The target site is a helical surface with a divided chemistry. Greasy side chains (Phe39, Phe42, Leu66, Leu70, Ile77) lie among charged ones (Glu36, Asp41, Lys44, Glu69, Lys76, Arg84), so a binder has to cover the first group without stranding the second. The target is a DUF721 domain-containing protein from a Saprospiraceae bacterium, and the binder is an antibody Fv made of a VH and a VL chain. Structures and effects on binding alike are computed by a model, not measured.

Target: MKKNNEQKLNEILAEFKNQKQLKSNLIKKDIMQAWENIFGDFIKSYTLELRYIDNTVIVKLNSSSLKKELMMNRQKILDQLRQRLPELKIHDIEIR

Starting VH and VL: VH: QVQLVQSGAEVKKPGASVKVSCKASGYTFTNHSIHWVRQAPGQGLEWMGWINPKSGIRNYTQMFQGRVTMTRDTSISTAYMEVSRLRSDDTAVYYCARNLAASPKENEESVWGKGTTVTVSS VL: QSALTQPPSASGSPGQSVTISCTGTSSDVGFSHLLSWYQQHPGKAPKLMIYEVSKRPSGVPDRFSGSKSGNTASLTVSGLQAEDEADYYCSSYEFINNVVFGGGTKLTVL

The two are predicted to dock like this:
């Protein structure tokens, strides 16, 4: 069967989108695992959300006290993430 | 009910090795780190390190680098801690613990095994 | 090599209050707001009494309270009872997943 050009383009775009979503999910999983390995698994209970956008790790916490403490150590945390995930070339971390 | 059941007491000679087991039940073993803490007779608590059962990643305190190995078998929900080249000052009660710090969620509370006494004597 | 310094002993009479201190070695030492307190009776495993400086896990009576001022955390046991006689350890995360314990305080109920 010979698909018309519009059908082929739509299939290529759908496959491209699916591959980008899979890569994004795998990256998020790797960062979450590194996050947990830096602090221990207790950090899971404090972590509301973890996102990775524009080479920046964005973490939302449910404790203002913990947020303040992690902000004071922001550079050291970033260095630990980079050490564990060098292939991502993480530029920055935002703790919200 | 969350439980950590440890292997029985051991008596060893200097230079030997000991491997202590810690079997978890009542929760998903791979979701929580296992910490190892020892306590020499009449002394305080001394943190040795931890293992992430999902990844197998471990971190040991400096004092135990090169002598301690922490492993796990996820198929039987069991963590292991091995100390090699034992000395008499390794005589202690060895505890495993799930999560040393409590969390906001009830199901992530700190839970300790009952301890394994290891005696190192000539 | 960071140390959490506790007095070796403390005592009080039934019904009174006792405060046990835990002092860090520096104002920027580790995760001081992640400081915990453990109770240990002879021959038993430690039990978590306080986490995040001042929070109680489920099942811990409210006569156990925690606080912090500067580099010193305090565990206060009010309405002292005989079963409170135990060793008490503070513990904190030092930077990057290192856990330290204080030397412990033997609480005696007179």
């Amino acid at each position: 069967m010979k698909k018309n050009n519009e059908q082929k383009l739509n299939e290529i775009l759908a496959e491209f989108k699916n591959q980008k979503q899979l890569k994004s999910n795998l990256i998020k999983k790797d960062i979450m695992q590194a996050w947990e390995n830096i602090f221990g698994d207790f950090i899971k209970s404090y972590t509301l959300e973890l996102r990775y956008i524009d080479n920046t790790v964005i973490v939302k916490l449910n404790s203002s006290s913990l947020k303040k403490e992690l902000m004071m150590n922001r550079q050291k945390i970033l260095d630990q993430l980079r050490q564990r995930l060098p292939e991502l070339k993480i530029h920055d971390i935002e703790i919200r | 009910q969350v439980q950590l059941v440890q292997s029985g007491a051991e008596v060893k000679k200097p230079g030997a090795s000991v491997k202590v087991s810690c079997k978890a039940s009542g929760y998903t073993f791979t979701n929580h780190s296992i910490h190892w803490v020892r306590q020499a007779p009449g002394q305080g608590l001394e943190w040795m390190g931890w293992i992430n059962p999902k990844s197998g990643i471990r971190n040991y305190t400096q004092m135990f680098q090169g002598r301690v190995t922490m492993t796990r078998d996820t198929s039987i929900s069991t963590a292991y801690m091995e100390v090699s080249r034992l000395r008499s000052d390794d005589t202690a009660v060895y505890y495993c613990a799930r999560n040393l710090a409590a969390s906001p969620k009830e199901n992530e509370e700190s839970v300790w095994g009952k301890g394994t006494t290891v005696t190192v004597s000539s | 090599q960071s140390a959490l310094t506790q007095p070796p002993s403390a005592s009080g009479s039934p019904g009174q209050s006792v405060t046990i201190s835990c002092t860090g070695t520096s104002s920027d030492v580790g995760f001081s707001h992640l400081l915990s307190w453990y109770q240990q009776h002879p021959g038993k495993a430690p039990k978590l009494m306080i986490y995040e400086v001042s929070k109680r896990p489920s099942g811990v009576p409210d006569r156990f309270s925690g606080s912090k001022s500067g580099n010193t955390a305090s565990l206060t046991v009010s309405g002292l009872q005989a079963e409170d006689e135990a060793d008490y350890y503070c513990s904190s995360y030092e930077f990057i997943n290192n856990v330290v314990f204080g030397g412990g305080t033997k609480l005696t109920v007179l």

Residues are numbered sequentially along each chain as shown, not by an antibody numbering scheme. Each mutant below is built on the running best, which at first is the starting design.

The first mutant carries two VL swaps, S32P in CDR-L1 and F95N in CDR-L3. The modelled interface deteriorates, and the starting design stays the running best. VL Phe95 lies against target Asn73 and Lys76, while VL Ser32 only grazes target Glu69. In the mutant, neither Pro32 nor Asn95 is placed reliably by the model. A likely reason is that asparagine, smaller and more polar than phenylalanine, offers less greasy surface at position 95, but the two swaps come together and their shares cannot be separated.

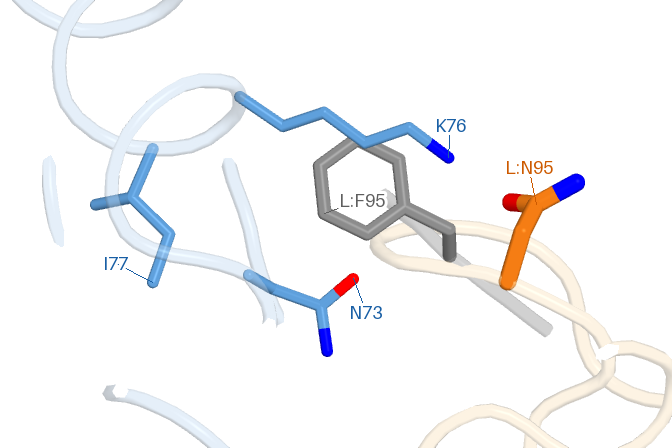
VL F95N near target Asn73, Lys76 and Ile77, with the old side chain in gray, the new one in orange and the target's residues in blue. Only one of the repeated predictions is pictured each time, with dashes for its possible hydrogen bonds; a bond that most other predictions lack is treated as absent in the text.

The next mutant changes VH only, with S33F in CDR-H1 and K105R in CDR-H3. The modelled interface improves, and both swaps are carried forward. VH Ser33 touches target Asp41 and hydrogen-bonds to it through its backbone. Phe33 reaches further, covering Glu36, Gly40 and Asp41. At position 105, lysine makes only slight contact with target Ser45, whereas arginine hydrogen-bonds to that residue's backbone. The gain probably reflects the larger surface of phenylalanine, the added arginine bond, or both. It comes despite the loss of a hydrogen bond from VL His33 to the backbone of target Leu66.

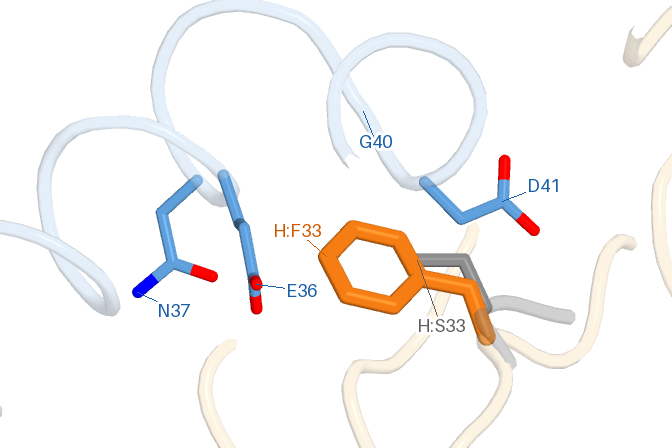
VH S33F beside target Glu36, Asn37, Gly40 and Asp41.

A further mutant combines VH F33W in CDR-H1 with VL Y93F in CDR-L3. The modelled interface deteriorates, and the running best is unchanged. The swapped residues themselves show little difference: Trp33 covers the same Glu36, Gly40 and Asp41 as Phe33, and Phe93 still rests on target Phe42 as Tyr93 does. The losses are elsewhere in VH, where Asn31 gives up its backbone hydrogen bond to Lys44, Asn52 its hydrogen bond to Asn37, and Trp50 its contact with Asn37. VL gains some contacts around Ile38 and Gln80. One inference is that the bulkier tryptophan disturbs its VH neighbours, but the contacts do not settle which swap is responsible.

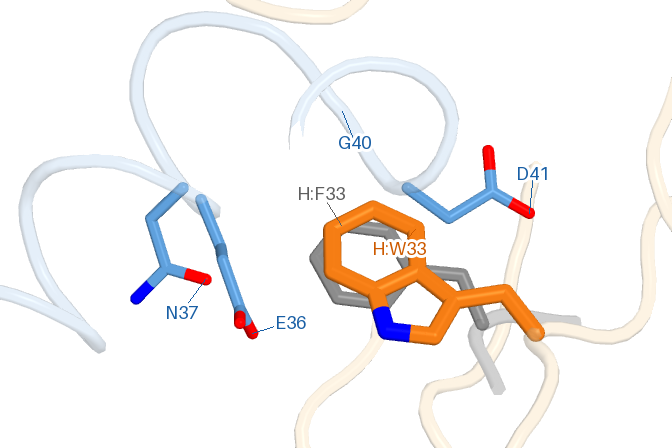
VH F33W beside target Glu36, Asn37, Gly40 and Asp41.

The following mutant has three swaps: VH R58P in CDR-H2, VL H33S in CDR-L1 and VL I96D in CDR-L3. The modelled interface improves, and all three are carried forward. VL His33 sits against target Ser65. Its replacement, Ser33, hydrogen-bonds to target Glu69 through both backbone and side chain, and neighbouring VL Ser32 gains a bond to Glu69 as well. A small polar residue plausibly suits this acidic spot. The other two swaps are harder to read: VH position 58 has no lasting target contact before or after, and Asp96 gives up Ile96's packing on Gln80 without an immediate replacement. Several contacts with Asn37 and Ile38 also disappear, so the improvement cannot be assigned to any one swap.

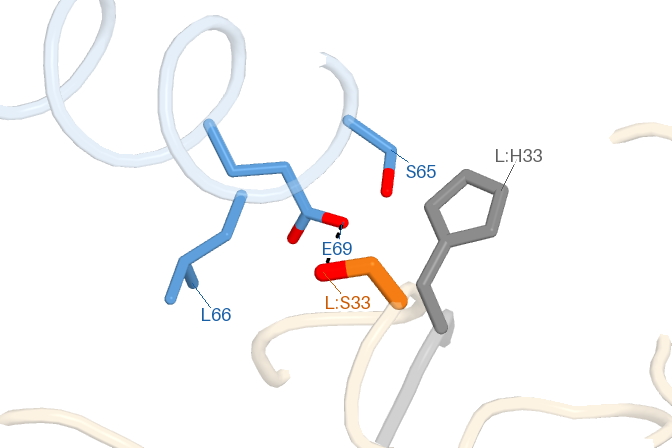
VL H33S near target Ser65, Leu66 and Glu69.

Two lysines come in together in the next mutant, VH E108K in CDR-H3 and VL L34K in CDR-L1. The modelled interface deteriorates sharply, and neither is kept. VL Leu34 is nestled among target Phe42, Tyr46 and Leu66, while VH Glu108 has only marginal contact with Ser45. The model finds no dependable position for either lysine. The likeliest inference is that a positive charge fits poorly in the greasy surroundings of VL position 34, though E108K may add to the damage.

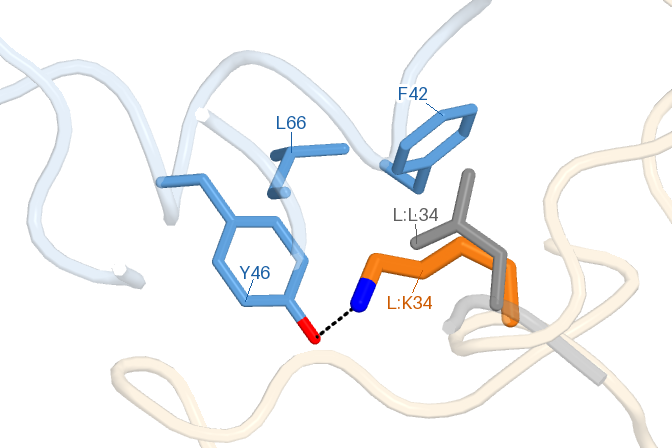
VL L34K among target Phe42, Tyr46 and Leu66.

Another mutant makes three VH swaps, W50Q in CDR-H2 with A102H and S103V in CDR-H3. The modelled interface deteriorates, and the running best stands. Trp50 covers target Phe39 and Gly40, whereas Gln50 only grazes Gly40 and Asp41. His102 actually gains contacts, touching Phe42, Ser45 and Tyr46 and hydrogen-bonding to Ser45. Val103, in contrast, loses Ser103's contact and hydrogen bond with Tyr46. The decline may come from losing tryptophan's broad aromatic surface, from valine's inability to hydrogen-bond through its side chain, or from both; the new histidine contacts do not make up for it.

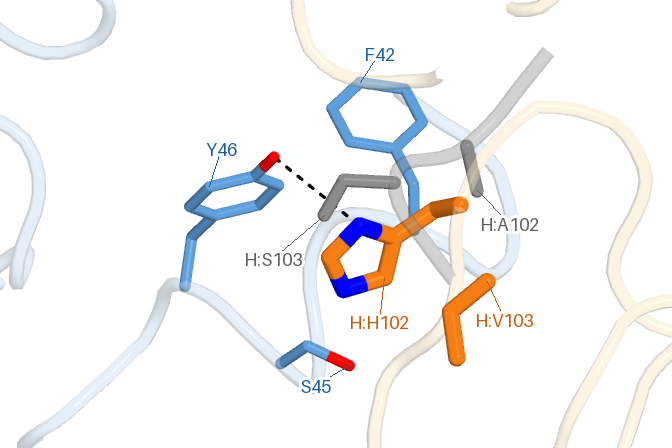
VH A102H and S103V near target Phe42, Ser45 and Tyr46.

VH changes again in a mutant with F33D in CDR-H1 and A102P in CDR-H3. The modelled interface deteriorates, and neither swap is kept. Asp33 still hydrogen-bonds to target Asp41, but it no longer covers Glu36 or Gly40, and its negative charge now lies close to that of Asp41. Repulsion between the two is a reasonable explanation. Pro102 also loses Ala102's contact with Phe42, so part of the decline could come from there, even though Ser103 gains a hydrogen bond to Ser45.

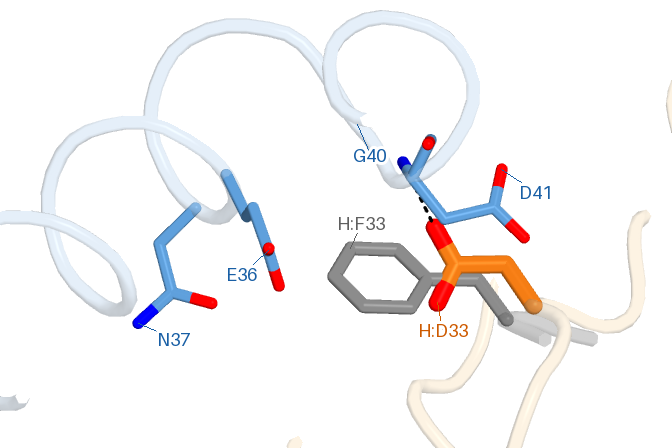
VH F33D beside target Glu36, Asn37, Gly40 and Asp41.

The next mutant joins VH H32L in CDR-H1 to two VL swaps, S32M in CDR-L1 and F95V in CDR-L3. The modelled interface improves, and all three are carried forward. VH position 32 only brushes target Asp41, as histidine or as leucine. VL Met32 keeps the backbone hydrogen bond to Glu69 but not the one made by serine's side chain. Val95 stays on Asn73, Lys76 and Ile77 while letting go of Ile38 and Phe39, and VH Trp50 picks up Ile38. On paper the swapped positions lose more contacts than they gain, so the contacts do not explain the improvement. They do show that the smaller, still greasy valine holds much of phenylalanine's ground.

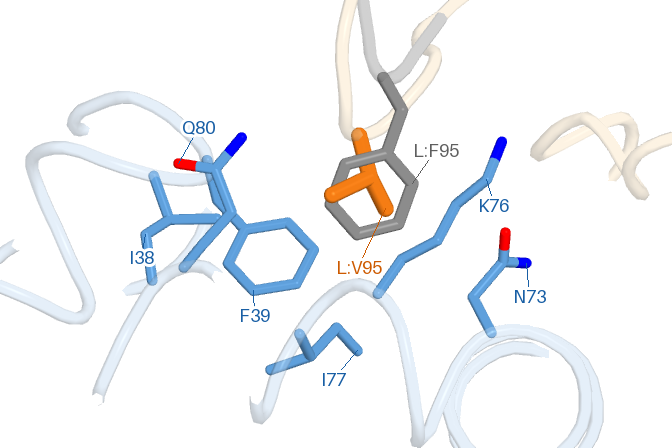
VL F95V near target Ile38, Phe39, Asn73, Lys76, Ile77 and Gln80.

Two neighbouring CDR-H3 residues change in the following mutant, A101I and A102P in VH. The modelled interface improves, and this pair becomes part of the running best. Both alanines touch target Phe42. Ile101 keeps that contact with a larger greasy side chain, which may be the source of the gain, while Pro102 leaves Phe42 and merely skims Tyr46. A102P also appears in the weaker F33D mutant, so its effect seems to depend on its companions, and its own share here remains open.

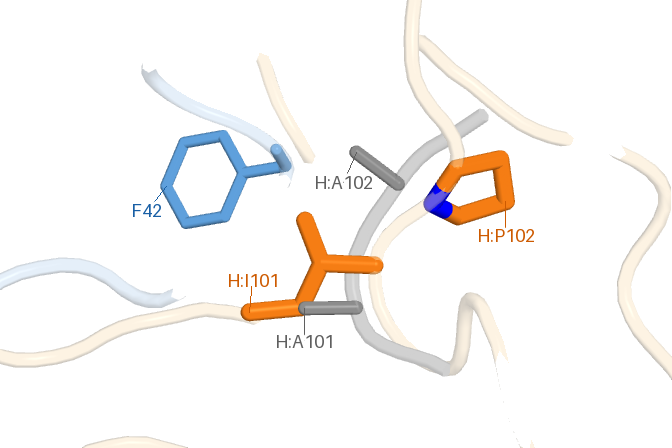
VH A101I and A102P beside target Phe42.

A mutant with VH S55N in CDR-H2, VL F31L in CDR-L1 and VL N98G in CDR-L3 comes next. The modelled interface is essentially unchanged, and the running best is retained. Leu31 keeps Phe31's contacts with target Phe39, Leu66, Glu69 and Leu70, losing only Asn73. Gly98, which has no side chain to hydrogen-bond with, loses Asn98's bond to the backbone of Ile38. VH Asn59 also loses its bonds to Arg84 and the backbone of Asn37. The retained greasy contact at VL position 31 may help to offset these losses.

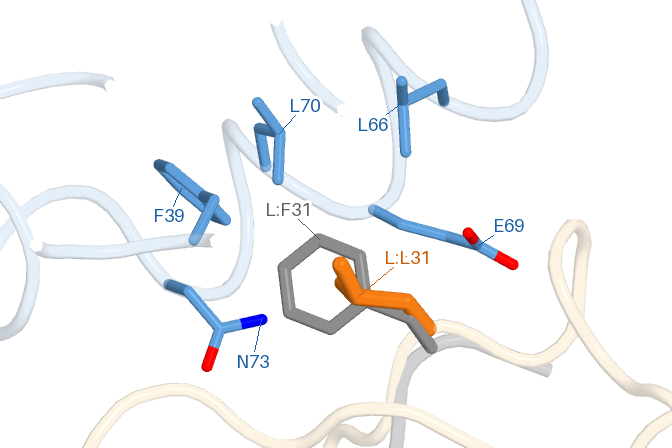
VL F31L among target Phe39, Leu66, Glu69, Leu70 and Asn73.

S55N returns in VH, this time with VL Y93I in CDR-L3. The modelled interface deteriorates sharply, and neither swap is kept. VL Tyr93 lies on target Phe39 and Phe42 and hydrogen-bonds through its side chain to the backbone of Ile38. Ile93 keeps only Phe42. Because S55N is also present in the preceding, essentially neutral mutant, suspicion falls on Y93I. Isoleucine offers neither an aromatic ring nor a side-chain hydrogen bond. The VH Asn59 bonds are lost in both mutants, so they are a less likely cause.

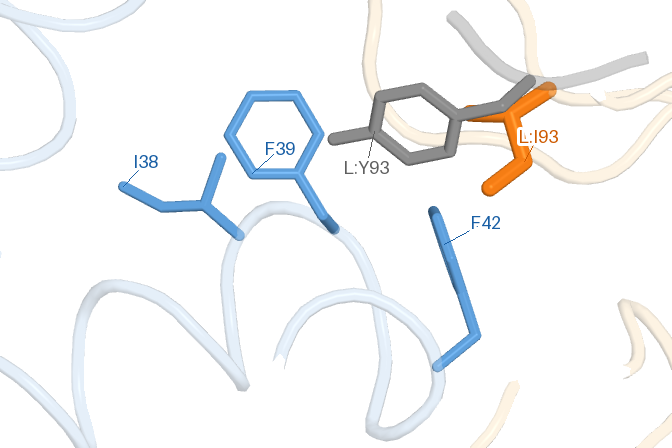
VL Y93I near target Ile38, Phe39 and Phe42.

F31L is then paired in VL with a conservative VH swap, I57V in CDR-H2. The modelled interface again holds about level, and the running best stays. Val57 grazes target Asn37 much as Ile57 does, while Leu31 remains on Phe39, Glu69 and Leu70. The VH Asn59 bonds vanish once more, as does the salt bridge between VL Asp28 and target Lys76. Both swaps exchange one greasy side chain for another, which may be why so little changes.

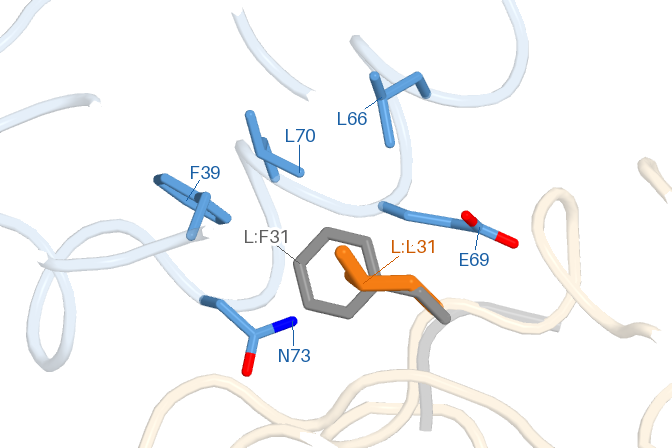
VL F31L among target Phe39, Leu66, Glu69, Leu70 and Asn73, in the mutant that also carries VH I57V.

Two VL swaps follow, D28E in CDR-L1 and Y93P in CDR-L3. The modelled interface deteriorates, and neither is carried forward. Glu28 preserves the salt bridge to target Lys76 and adds packing against it, as might be expected when the negative charge is kept. Pro93, however, touches only Phe42, without Tyr93's contact with Phe39 or its hydrogen bond to the backbone of Ile38. The lost tyrosine contacts are the more plausible cause, though the pairing prevents a firm assignment.

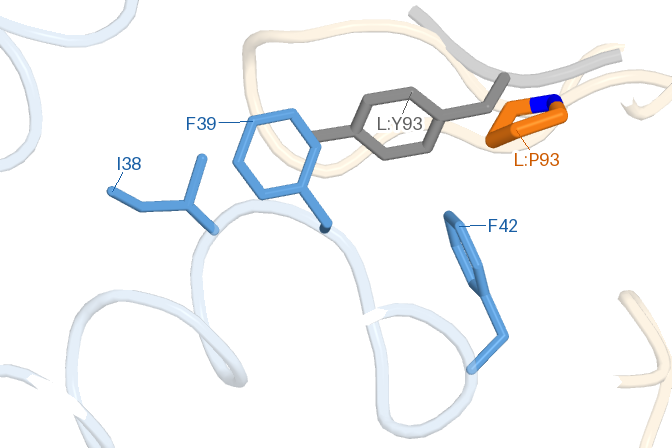
VL Y93P near target Ile38, Phe39 and Phe42.

The next mutant combines VH W50Y in CDR-H2 with VL S33L and L34F in CDR-L1. The modelled interface deteriorates, and the running best is unchanged. Tyr50 looks busy, hydrogen-bonding to the backbones of target Asn37, Ile38 and Gly40, and Phe34 touches the same three residues as Leu34. Leu33, by comparison, gains packing on Ser65, Leu66 and Glu69 but loses both of Ser33's hydrogen bonds to Glu69, and Met32 beside it loses its own. Leucine's greasy side chain cannot satisfy the acidic Glu69, a plausible reason for the decline, though the other swaps may contribute.

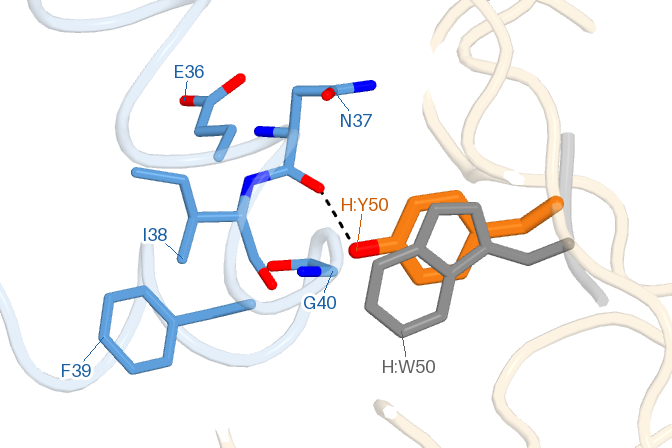
VH W50Y beside target Glu36, Asn37, Ile38, Phe39 and Gly40.

Three swaps make up the mutant after that: VH F33Y in CDR-H1, VH W50S in CDR-H2 and VL D28T in CDR-L1. The modelled interface deteriorates sharply, and none is kept. Tyr33 holds on to Gly40 and Asp41 and hydrogen-bonds to the backbone of Glu36. Ser50, though, has no lasting contact where Trp50 covers Ile38, Phe39 and Gly40, and the uncharged Thr28 cannot form Asp28's salt bridge with Lys76. Loss of aromatic surface and loss of charge pairing are both likely contributors, and they cannot be told apart here.

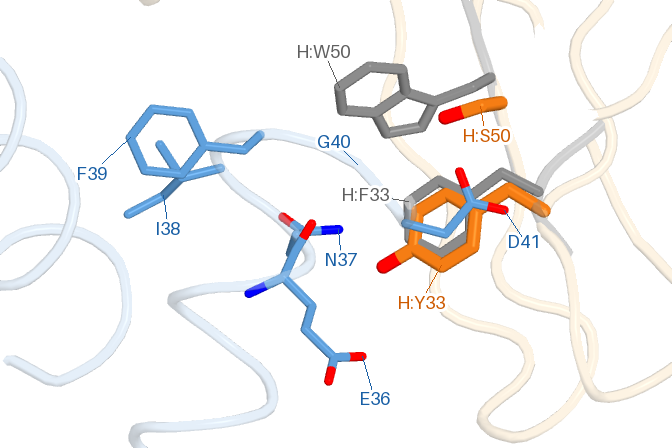
VH F33Y and W50S beside target Glu36, Asn37, Ile38, Phe39, Gly40 and Asp41.

The overall best is therefore the mutant that adds A101I and A102P in VH, together with the swaps carried forward before it. Its modelled interface is far better than that of the starting design. In the final model, VL Asp96 also pairs with target Lys76 and hydrogen-bonds to Gln80.

Final VH and VL: VH: QVQLVQSGAEVKKPGASVKVSCKASGYTFTNLFIHWVRQAPGQGLEWMGWINPKSGIPNYTQMFQGRVTMTRDTSISTAYMEVSRLRSDDTAVYYCARNLIPSPRENEESVWGKGTTVTVSS VL: QSALTQPPSASGSPGQSVTISCTGTSSDVGFMSLLSWYQQHPGKAPKLMIYEVSKRPSGVPDRFSGSKSGNTASLTVSGLQAEDEADYYCSSYEVDNNVVFGGGTKLTVL

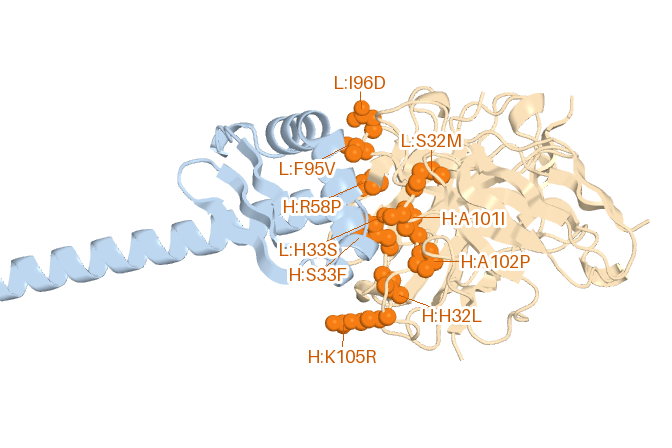
The whole final complex, with the target in pale blue, the binder in pale orange, and the side chains that differ from the start as orange spheres.

Taken together, the predictions favor a binder with a greasy, partly aromatic core and well-placed polar contacts around it. In VH, they favor phenylalanine at position 33 over Glu36, Gly40 and Asp41, and tryptophan at position 50 over Ile38, Phe39 and Gly40. Every mutant that replaces either residue fares worse, though always alongside other swaps. Isoleucine at position 101 suits Phe42, with the reservation that it arrives together with Pro102.

In VL, position 34 favors leucine among Phe42, Tyr46 and Leu66, and position 93 favors tyrosine, which can cover Phe39 and Phe42 and hydrogen-bond to the backbone of Ile38. Position 31 needs greasy surface but accepts phenylalanine or leucine. Position 95 appears to want a greasy side chain too, with valine serving well. Serine at position 33 suits Glu69, and acidic residues at positions 28 and 96 can pair with Lys76.

What the predictions advise against is a charge in the greasy pocket around VL position 34, an acidic residue facing Asp41 from VH position 33, a small or merely polar replacement for VH Trp50, and a greasy side chain where VL Ser33 meets Glu69. Since most swaps are tested in company, these remain preferences of the model rather than proven rules.